Client: The target is an EGF-like domain-containing protein from Ancylostoma: MYVNFRLDHILLLKLSFFDICDPEKSAKCDNGGFPHPRDCNKCICPGGYGGPLCNQLPNDCEQGVKVEAEDDWEELTAYVQNLKDDGSYATCTYWITAPSDKKIEIKIESIHSKDPTIGCAKGGVEIKANANHTLTGYRYCVEPEGNFVIKSHSNRVPVILYSGVPVFVTMARLEYRYVN

The starting binder is: QKEKKKEKLKKEYEYISQIFPKIFIKSFFYLKKKGLLNDESQDILIDLYEFFMKILIEIAKKLIQ

Here is the predicted structure of the unmutated complex.
């Protein structure tokens, strides 16, 4: 089973306090972000978040967008191709959003990823439906069985497509809506 | 003159890198949902897409720079 790379964010948060930023003089990072230990006015963001205060989409791809859920099922087609030449992962982040008093339901209709393995290390879709934004979302690289519905604890769900192997594309077709 | 050619190339790059991938991927999932793709044809289409997109994007980037 592959180790979830989002554990690195929680560990980095704990280690970053070794250089101790003054909370009153440091950036006010959103969504579980924390000040960089060597530049306390700059935020280190959890996966799926970016911007100077971790309150924007990350700039990890050109096609990533925010989509607004409605009360009926809507479709999201998401993808990323790894065109990096340094062996690192390529990611593309989408946000599914809803009004503040709503939660989000997501179905994975179809996924394509190459060589799917337990833990989905070569590529997949990470869906961050947990209330704790610093925790890693569940990862999928094959369609879940049945009509499995993921229900969020919040009105915003980052959906992160990733590909860890050069040239490989990861792509998914999702359906989403908001609920009470 | 050079700026007008560069802007035209940037538009072509945007099509190759953003619009065409969405069209291909939506079409792929549509065909898969309709049962018109078996495992072999899925592998072939994705291999061709990955290969061509890598090459086309590399060429387009060089022509812009």
């Amino acid at each position: 089973m592959y180790v979830n790379f989002r554990l690195d964010h929680i560990l980095l948060l704990k280690l970053s306090f070794f250089d101790i930023c003054d909370p009153e003089k440091s950036a006010k990072c959103d969504n579980g972000g924390f000040p960089h230990p060597r530049d306390c006015n700059k935020c280190i963001c959890p996966g799926g978040y970016g911007g100077p205060l971790c309150n924007q989409l990350p700039n990890d791809c050109e096609q990533g967008v925010k989509v607004e859920a409605e009360d009926d099922w809507e479709e999201l087609t998401a993808y990323v191709q790894n065109l990096k030449d340094d062996g690192s992962y390529a990611t593309c982040t989408y946000w599914i959003t809803a009004p503040s008093d709503k939660k989000i339901e997501i179905k994975i209709e179809s996924i394509h990823s190459k060589d799917p393995t337990i833990g989905c290390a070569k590529g997949g879709v990470e869906i961050k439906a947990n209330a704790n934004h610093t925790l890693t979302g569940y990862r999928y690289c094959v369609e879940p069985e049945g009509n499995f519905v993921i229900k969020s604890h919040s009105n915003r769900v980052p959906v992160i497509l990733y590909s860890g192997v050069p040239v490989f594309v990861t792509m998914a077709r999702l359906e989403y809506r908001y609920v009470n | 003159q050079k700026e007008k050619k560069k802007e035209k190339l940037k538009k072509e790059y945007e099509y190759i890198s953003q619009i065409f991938p969405k069209i291909f991927i939506k079409s792929f999932f549509y065909l898969k949902k309709k049962g018109l793709l078996n495992d072999e044809s899925q592998d072939i289409l994705i291999d061709l897409y990955e290969f061509f997109m890598k090459i086309l994007i590399e060429i387009a980037k060089k022509l812009i720079q």

Consultant: Every structure and binding outcome here is predicted from modelled complexes, not measured.

Client: The binder's Glu50 pairs with target Lys114, hydrogen-bonds to Gln81 and the Val169 backbone, and touches Val167 and Phe168. Binder Met53 grazes target Gln81. What is the verdict on E50Y with M53Q: tighter, looser or the same?

Consultant: Far looser, by prediction, so the starting sequence remains the working design. No reliable pose emerges. Losing the glutamate's polar network may matter, but the two mutations cannot be separated.

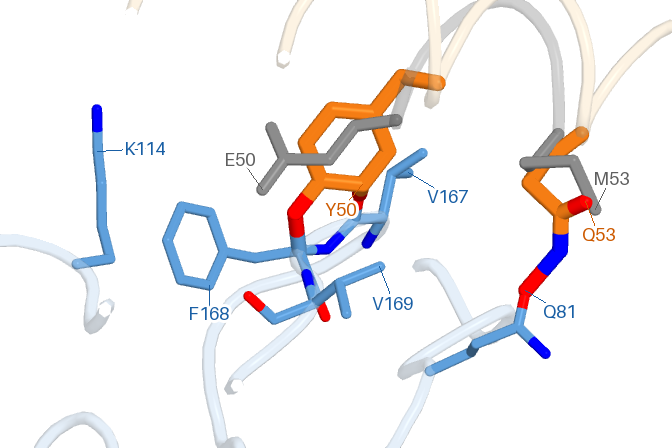
E50Y and M53Q near target Gln81, Lys114 and Val167 to Val169, with old side chains gray, new ones orange and target residues blue. In every panel, a dashed line is a polar contact in that particular model; the text counts only contacts that most of the models share.

Client: Binder Gln18 hydrogen-bonds to target Glu62, and Ile57 rests on target Leu83. How do Q18R and I57R affect the bound state?

Consultant: It is predicted to be destabilised, so neither is kept. Arg57 bonds to the target's Leu83 backbone and, like binder Lys61, forms a salt bridge with Asp85. Arg18 only brushes target Glu62, and that lost hydrogen bond may outweigh the gains.

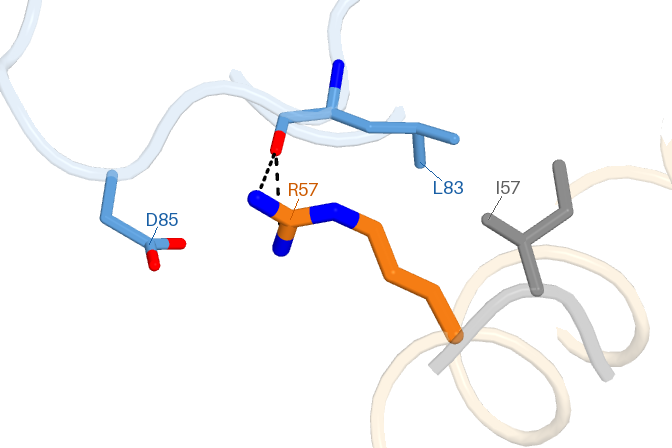
I57R beside target Leu83 and Asp85.

Client: Would ordering Q18R, E50Y and I57R together, changing those same contacts with target Glu62, Lys114 and Leu83, give me a better binder?

Consultant: No, a far worse one is expected, and the working design stands. The variant has no dependable placement. Both variants with E50Y have lost their pose, suggesting that the starting arrangement relies on Glu50.

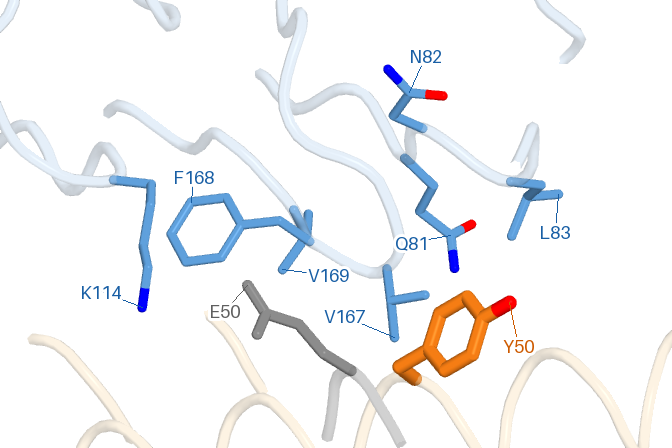
E50Y among target Gln81 to Leu83, Lys114 and Val167 to Val169.

Client: In the binder's first helix, Pro21 touches target Tyr79, while Ile25 lies against target Thr77, Tyr79 and Met171. Any binding penalty from P21A with I25V?

Consultant: None; it's a large predicted bonus, and both enter the working design. Ala21 meets target Gln81, and Val25 retains Tyr79 and Met171. The pose shifts, bringing binder Tyr13, Glu14 and Ser17 onto target Leu83 while giving up hydrogen bonds to Glu62 and Ser110. Removing a helix-distorting proline and trimming a side chain may seat the helix better, though neither change is isolated.

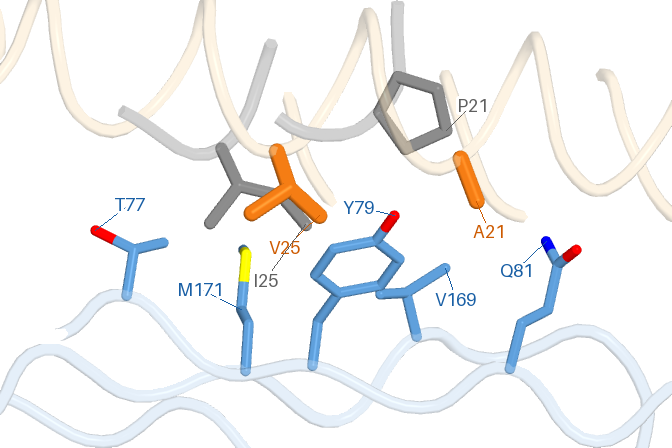
P21A and I25V against target Thr77, Tyr79, Gln81, Val169 and Met171.

Client: Binder Lys32 now skims target Ser110 and His112, and Met53 leans on target Val167. Does K32E with M53Q favour binding or disfavour it?

Consultant: Disfavours it, in the prediction, so the pair is dropped. Glu32 hydrogen-bonds to target Ser110 and His112 and pairs with Arg173; Gln53 bonds to target Gln81. However, binder Tyr13 and Ser17 leave target Leu83, and Ile46 leaves target His112. The added polar bonds may not repay that lost packing.

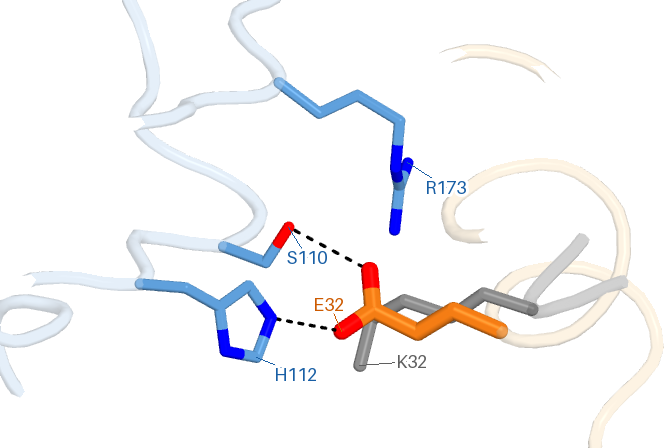
K32E beside target Ser110, His112 and Arg173.

Client: Binder Phe28 covers target His112 and Met171, next to Lys32's light contacts. Your verdict on F28N with K32E: tighter, looser or the same?

Consultant: Predicted binding is far looser, with no trustworthy pose, and neither is kept. K32E was compatible with a pose in the previous variant, so suspicion falls on replacing a broad aromatic ring with a small polar amide.

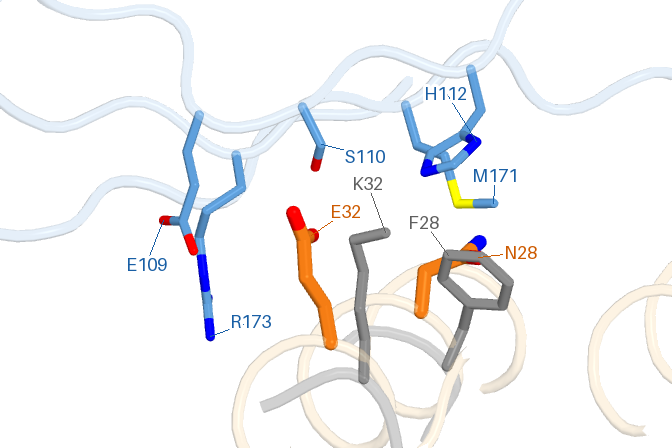
F28N and K32E laid onto the earlier pose, near target Glu109, Ser110, His112, Met171 and Arg173.

Client: Binder Glu50 now contacts target Lys114 and Phe168, Ile57 touches target Val167, and Lys32 still skims target Ser110 and His112. Would ordering K32E, E50Y and I57R give me a better binder?

Consultant: Yes, a better one is predicted, and all three are carried forward. Glu32 bonds to target Ser110, His112 and Arg173, while binder Lys33 settles against target Glu75 and Arg173. Tyr50 lies on target Lys114, Val167 and Phe168, and Arg57 keeps the Val167 contact. Glu50 had fewer bonds to lose after the pose shifted, which may explain why tyrosine now fits, but no single mutation can take the credit.

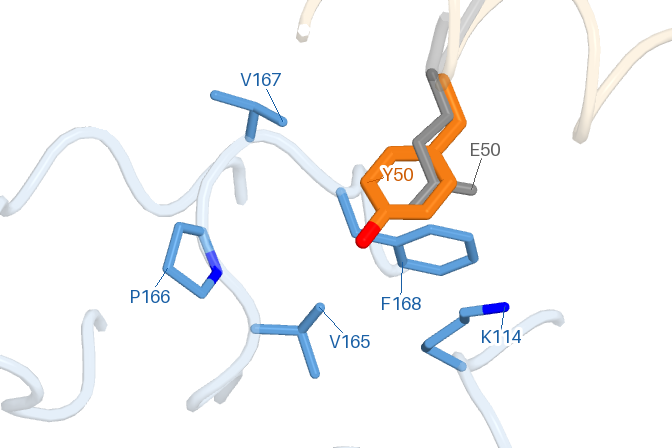
E50Y beside target Lys114 and Val165 to Phe168.

Client: Binder Glu32 and Lys33 form salt bridges with target Arg173 and Glu75 respectively, and Tyr50 lies against the target's loops. How would you characterise the effect of E32N, K33Q and Y50V on the bound state?

Consultant: The modelled bound state is greatly destabilised, so the working design stays. No clear pose remains. Neutral amides cannot form those salt bridges, and valine lacks tyrosine's reach; any of these losses could contribute.

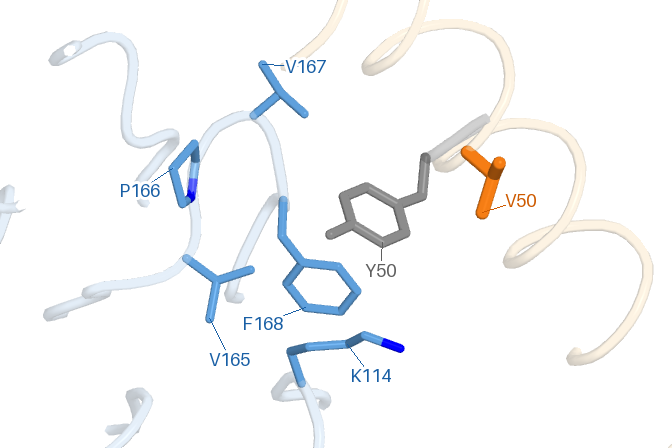
Y50V laid onto the earlier pose, near target Lys114 and Val165 to Phe168.

Client: Binder Phe28, Phe29 and Ile46 all press on target His112 and Met171, with Phe29 also reaching target Thr77, Ala172 and Arg173. Would F28I, F29H and I46P make a better binder?

Consultant: No, a far worse one by prediction, and it is set aside. Its placement is uncertain. Plausibly the hydrophobic cluster is eroded while proline disrupts the second helix.

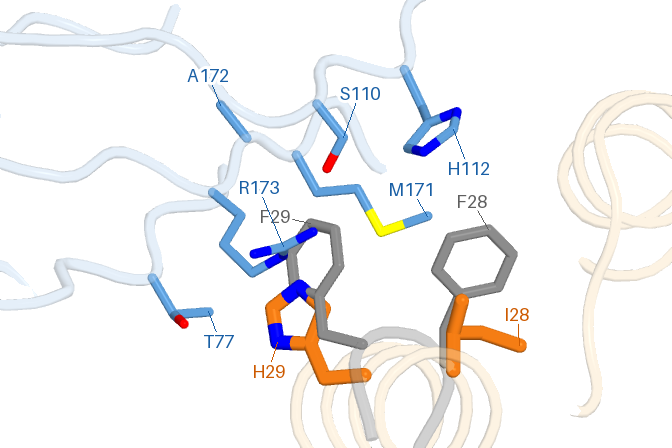
F28I and F29H laid onto the earlier pose, near target Thr77, His112, Met171 and Arg173.

Client: Alongside those Phe29 and Ile46 contacts, binder Gln42 just reaches target His112. Any penalty from F29L, Q42T and I46W?

Consultant: Yes, a predicted penalty, so none is kept. Leu29 retains only target Thr77, and Thr42 makes no lasting contact. Trp46 meets target His112, Val169 and Met171, and Tyr50 gains hydrogen bonds, but binder Phe24 loses target Met171 and Phe28 loses target His112. Leucine may underfill its site while tryptophan crowds its neighbours.

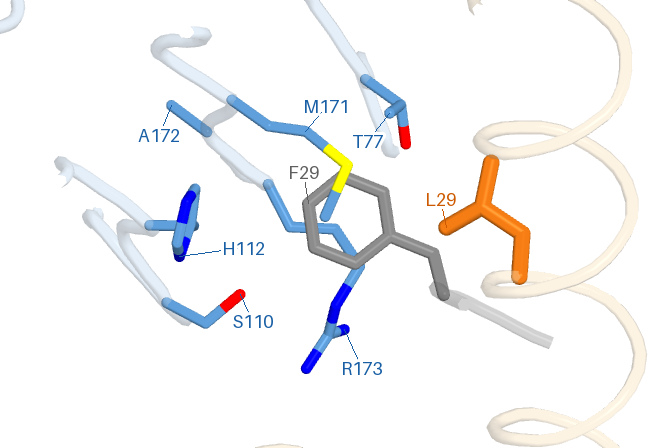
F29L near target Thr77, Ser110, His112 and Met171 to Arg173.

Client: Binder Phe28 sits on target His112 and Met171, Glu32 bonds to target Ser110, His112 and Arg173, and Arg57 touches target Val167. Do F28Y, E32R and R57H favour binding or disfavour it?

Consultant: Neither, it seems from the prediction, so the working design is unchanged. Tyr28 preserves the ring's packing and hydrogen-bonds to target His112. Arg32 pairs with target Glu109 instead, and His57 bonds to target Asp85. These gains may offset the loss of Glu32's bonds and binder Lys33's packing.

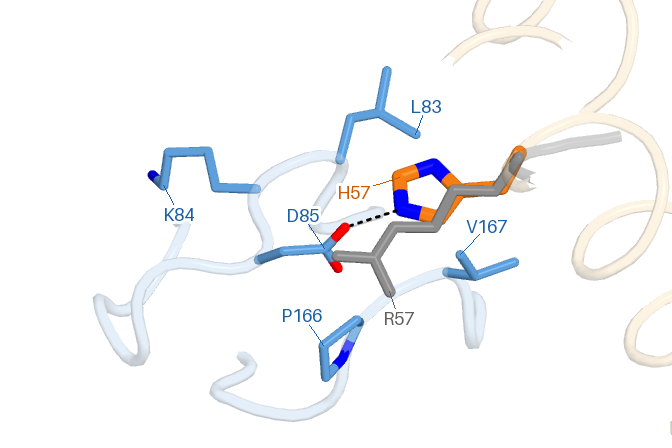
R57H near target Leu83 to Asp85, Pro166 and Val167.

Client: Binder Met53 touches target Val167, while binder Ala60 has no consistent partner. Is binding tighter, looser or the same with M53Q and A60K?

Consultant: Far looser, as computed, and both are dropped. Gln53 still touches target Val167, and Lys60 grazes target Asp85. Binder Ser17 trades target Leu83 for a bond to Gln81, and Tyr50 loses target Lys114. These modest changes do not explain so large a decline.

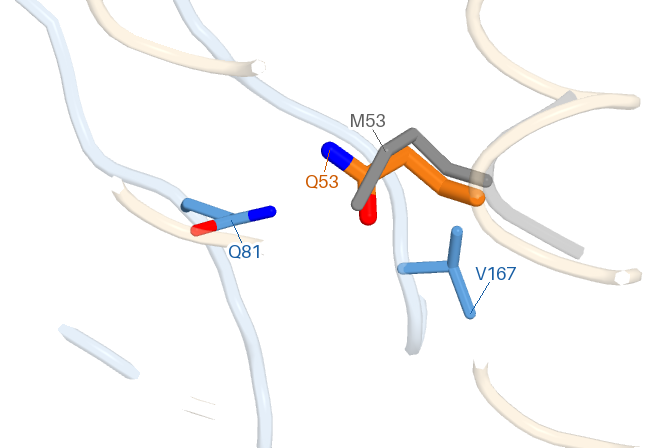
M53Q beside target Gln81 and Val167.

Client: Binder Glu14 rests on target Leu83, and Tyr49 on target Val169. What do E14K and Y49N do to the bound state?

Consultant: It is predicted to be stabilised, and both join the working design. Lys14 keeps the Leu83 contact, Asn49 hardly reaches Val169, and binder Ala21 eases off target Gln81. The contacts offer no clear reason for the gain.

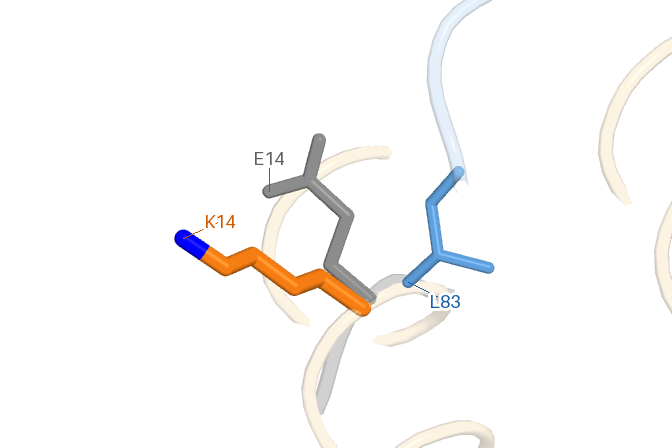
E14K beside target Leu83.

Client: Binder Lys26 has no stable contact, and Gln42 only brushes target His112. Would ordering K26N with Q42A give me a better binder?

Consultant: No, an equivalent one is expected, so neither is adopted. Neither new residue engages the target, suggesting these positions contribute little. Binder Arg57 loses a salt bridge it has in the working design, to target Asp85, without evident cost.

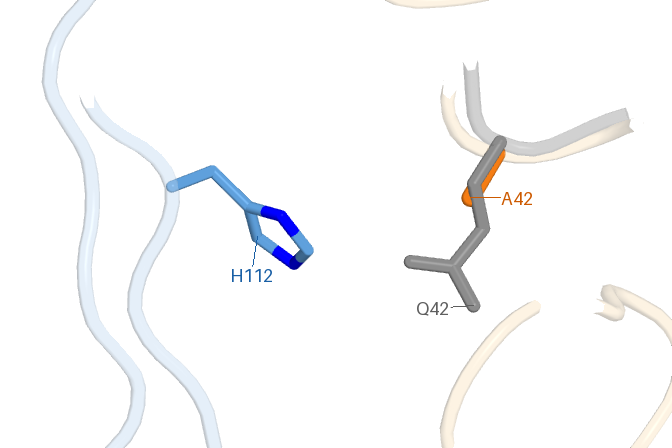
Q42A near target His112.

Client: Binder Gln18 now lightly touches target Glu62, Tyr79 and Gln81, and Met53 remains on target Val167. Any penalty from Q18R with M53Q?

Consultant: None predicted, and no bonus either, so the working design holds. Arg18 pairs with target Glu62 and touches Leu83. Gln53 and binder Ser17 bond to target Gln81, while Arg57's bridge to target Asp85 disappears. The gains and losses may cancel.

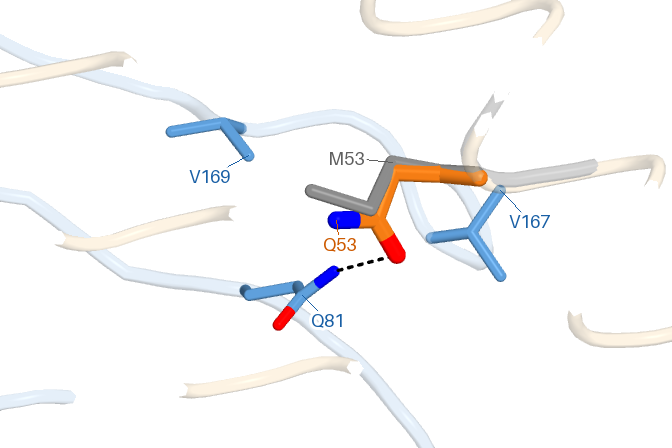
M53Q among target Gln81, Val167 and Val169.

Client: Binder Ser17 lies against target Leu83, and binder Tyr30 has no regular partner. Does S17A with Y30K favour binding or disfavour it?

Consultant: Neither, the prediction suggests, and they are not carried forward. Ala17 still touches Leu83, so the serine hydroxyl appears dispensable, and Lys30 likewise finds no partner.

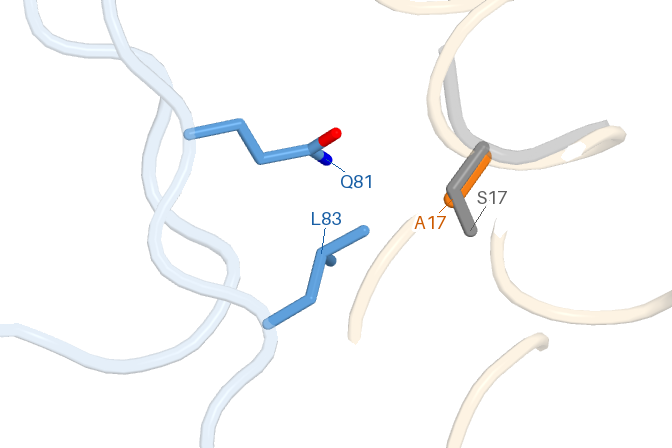
S17A beside target Gln81 and Leu83.

Client: Binder Ala21 skims target Tyr79, Gln81 and Val169; Phe24 touches target Met171; and Ile46 contacts target His112, Phe168 and Met171. Your verdict on A21P, F24E and I46T?

Consultant: Far looser predicted binding, so they are rejected. The binder takes a different pose in which none of the three holds a contact. Restoring proline and making two hydrophobic positions polar probably spoils the face that covers target Met171.

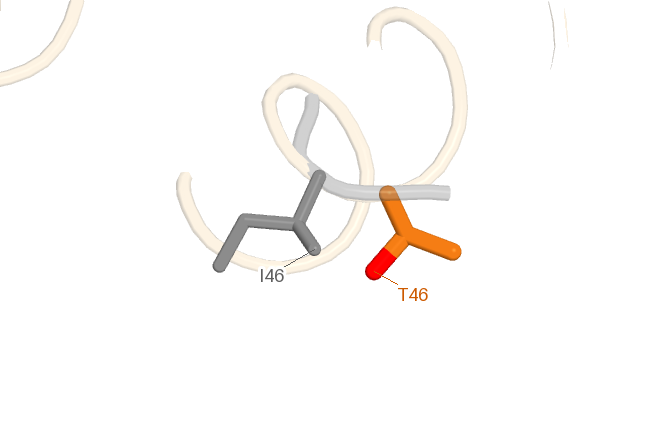
I46T with the old binder laid onto the new pose, and no target residue near enough to draw.

Client: Which design comes out best overall?

Consultant: The one carrying E14K, P21A, I25V, K32E, Y49N, E50Y and I57R. It has a confidently modelled interface and is predicted to bind far better than the start: QKEKKKEKLKKEYKYISQIFAKIFVKSFFYLEKKGLLNDESQDILIDLNYFFMKILREIAKKLIQ

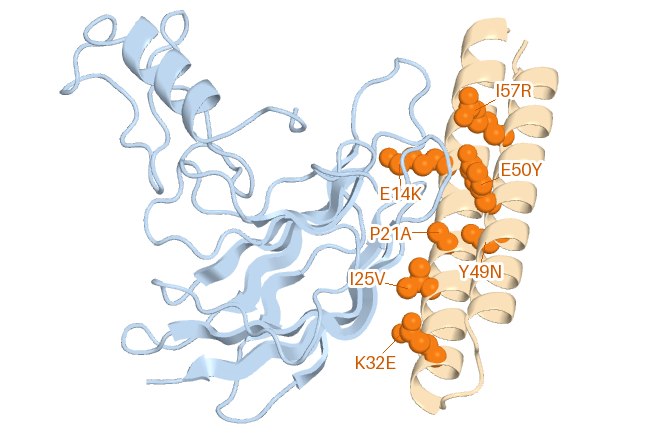
The final complex, with the target pale blue, the binder pale orange and side chains that differ from the start as orange spheres.

Client: What does this target want from a binder?

Consultant: The predictions favour a hydrophobic face over the target's strands, centred on Met171 and His112 and supplied by binder Phe24, Val25, Phe28, Phe29 and Ile46. They prefer large aromatic rings at binder positions 28 and 29, with tyrosine apparently tolerated at 28, and a medium aliphatic side chain at 46. Alanine at 21 with valine at 25 gives the largest predicted gain.

Around that core, binder Glu32 and Lys33 complement target Arg173 and Glu75, although arginine at 32 can find another partner. On the target's loops, binder positions 13, 14 and 17 cover Leu83, while binder Tyr50, Met53 and Arg57 gather around target Val167. Tyrosine at 50 is favoured only in combination, after the pose has shifted.

The predictions argue against proline in either helix and against small polar or charged replacements in the core. Glutamine at 53 never appears in an improved variant, and extra hydrogen bonds or salt bridges are no assurance of tighter predicted binding, especially when packing is lost.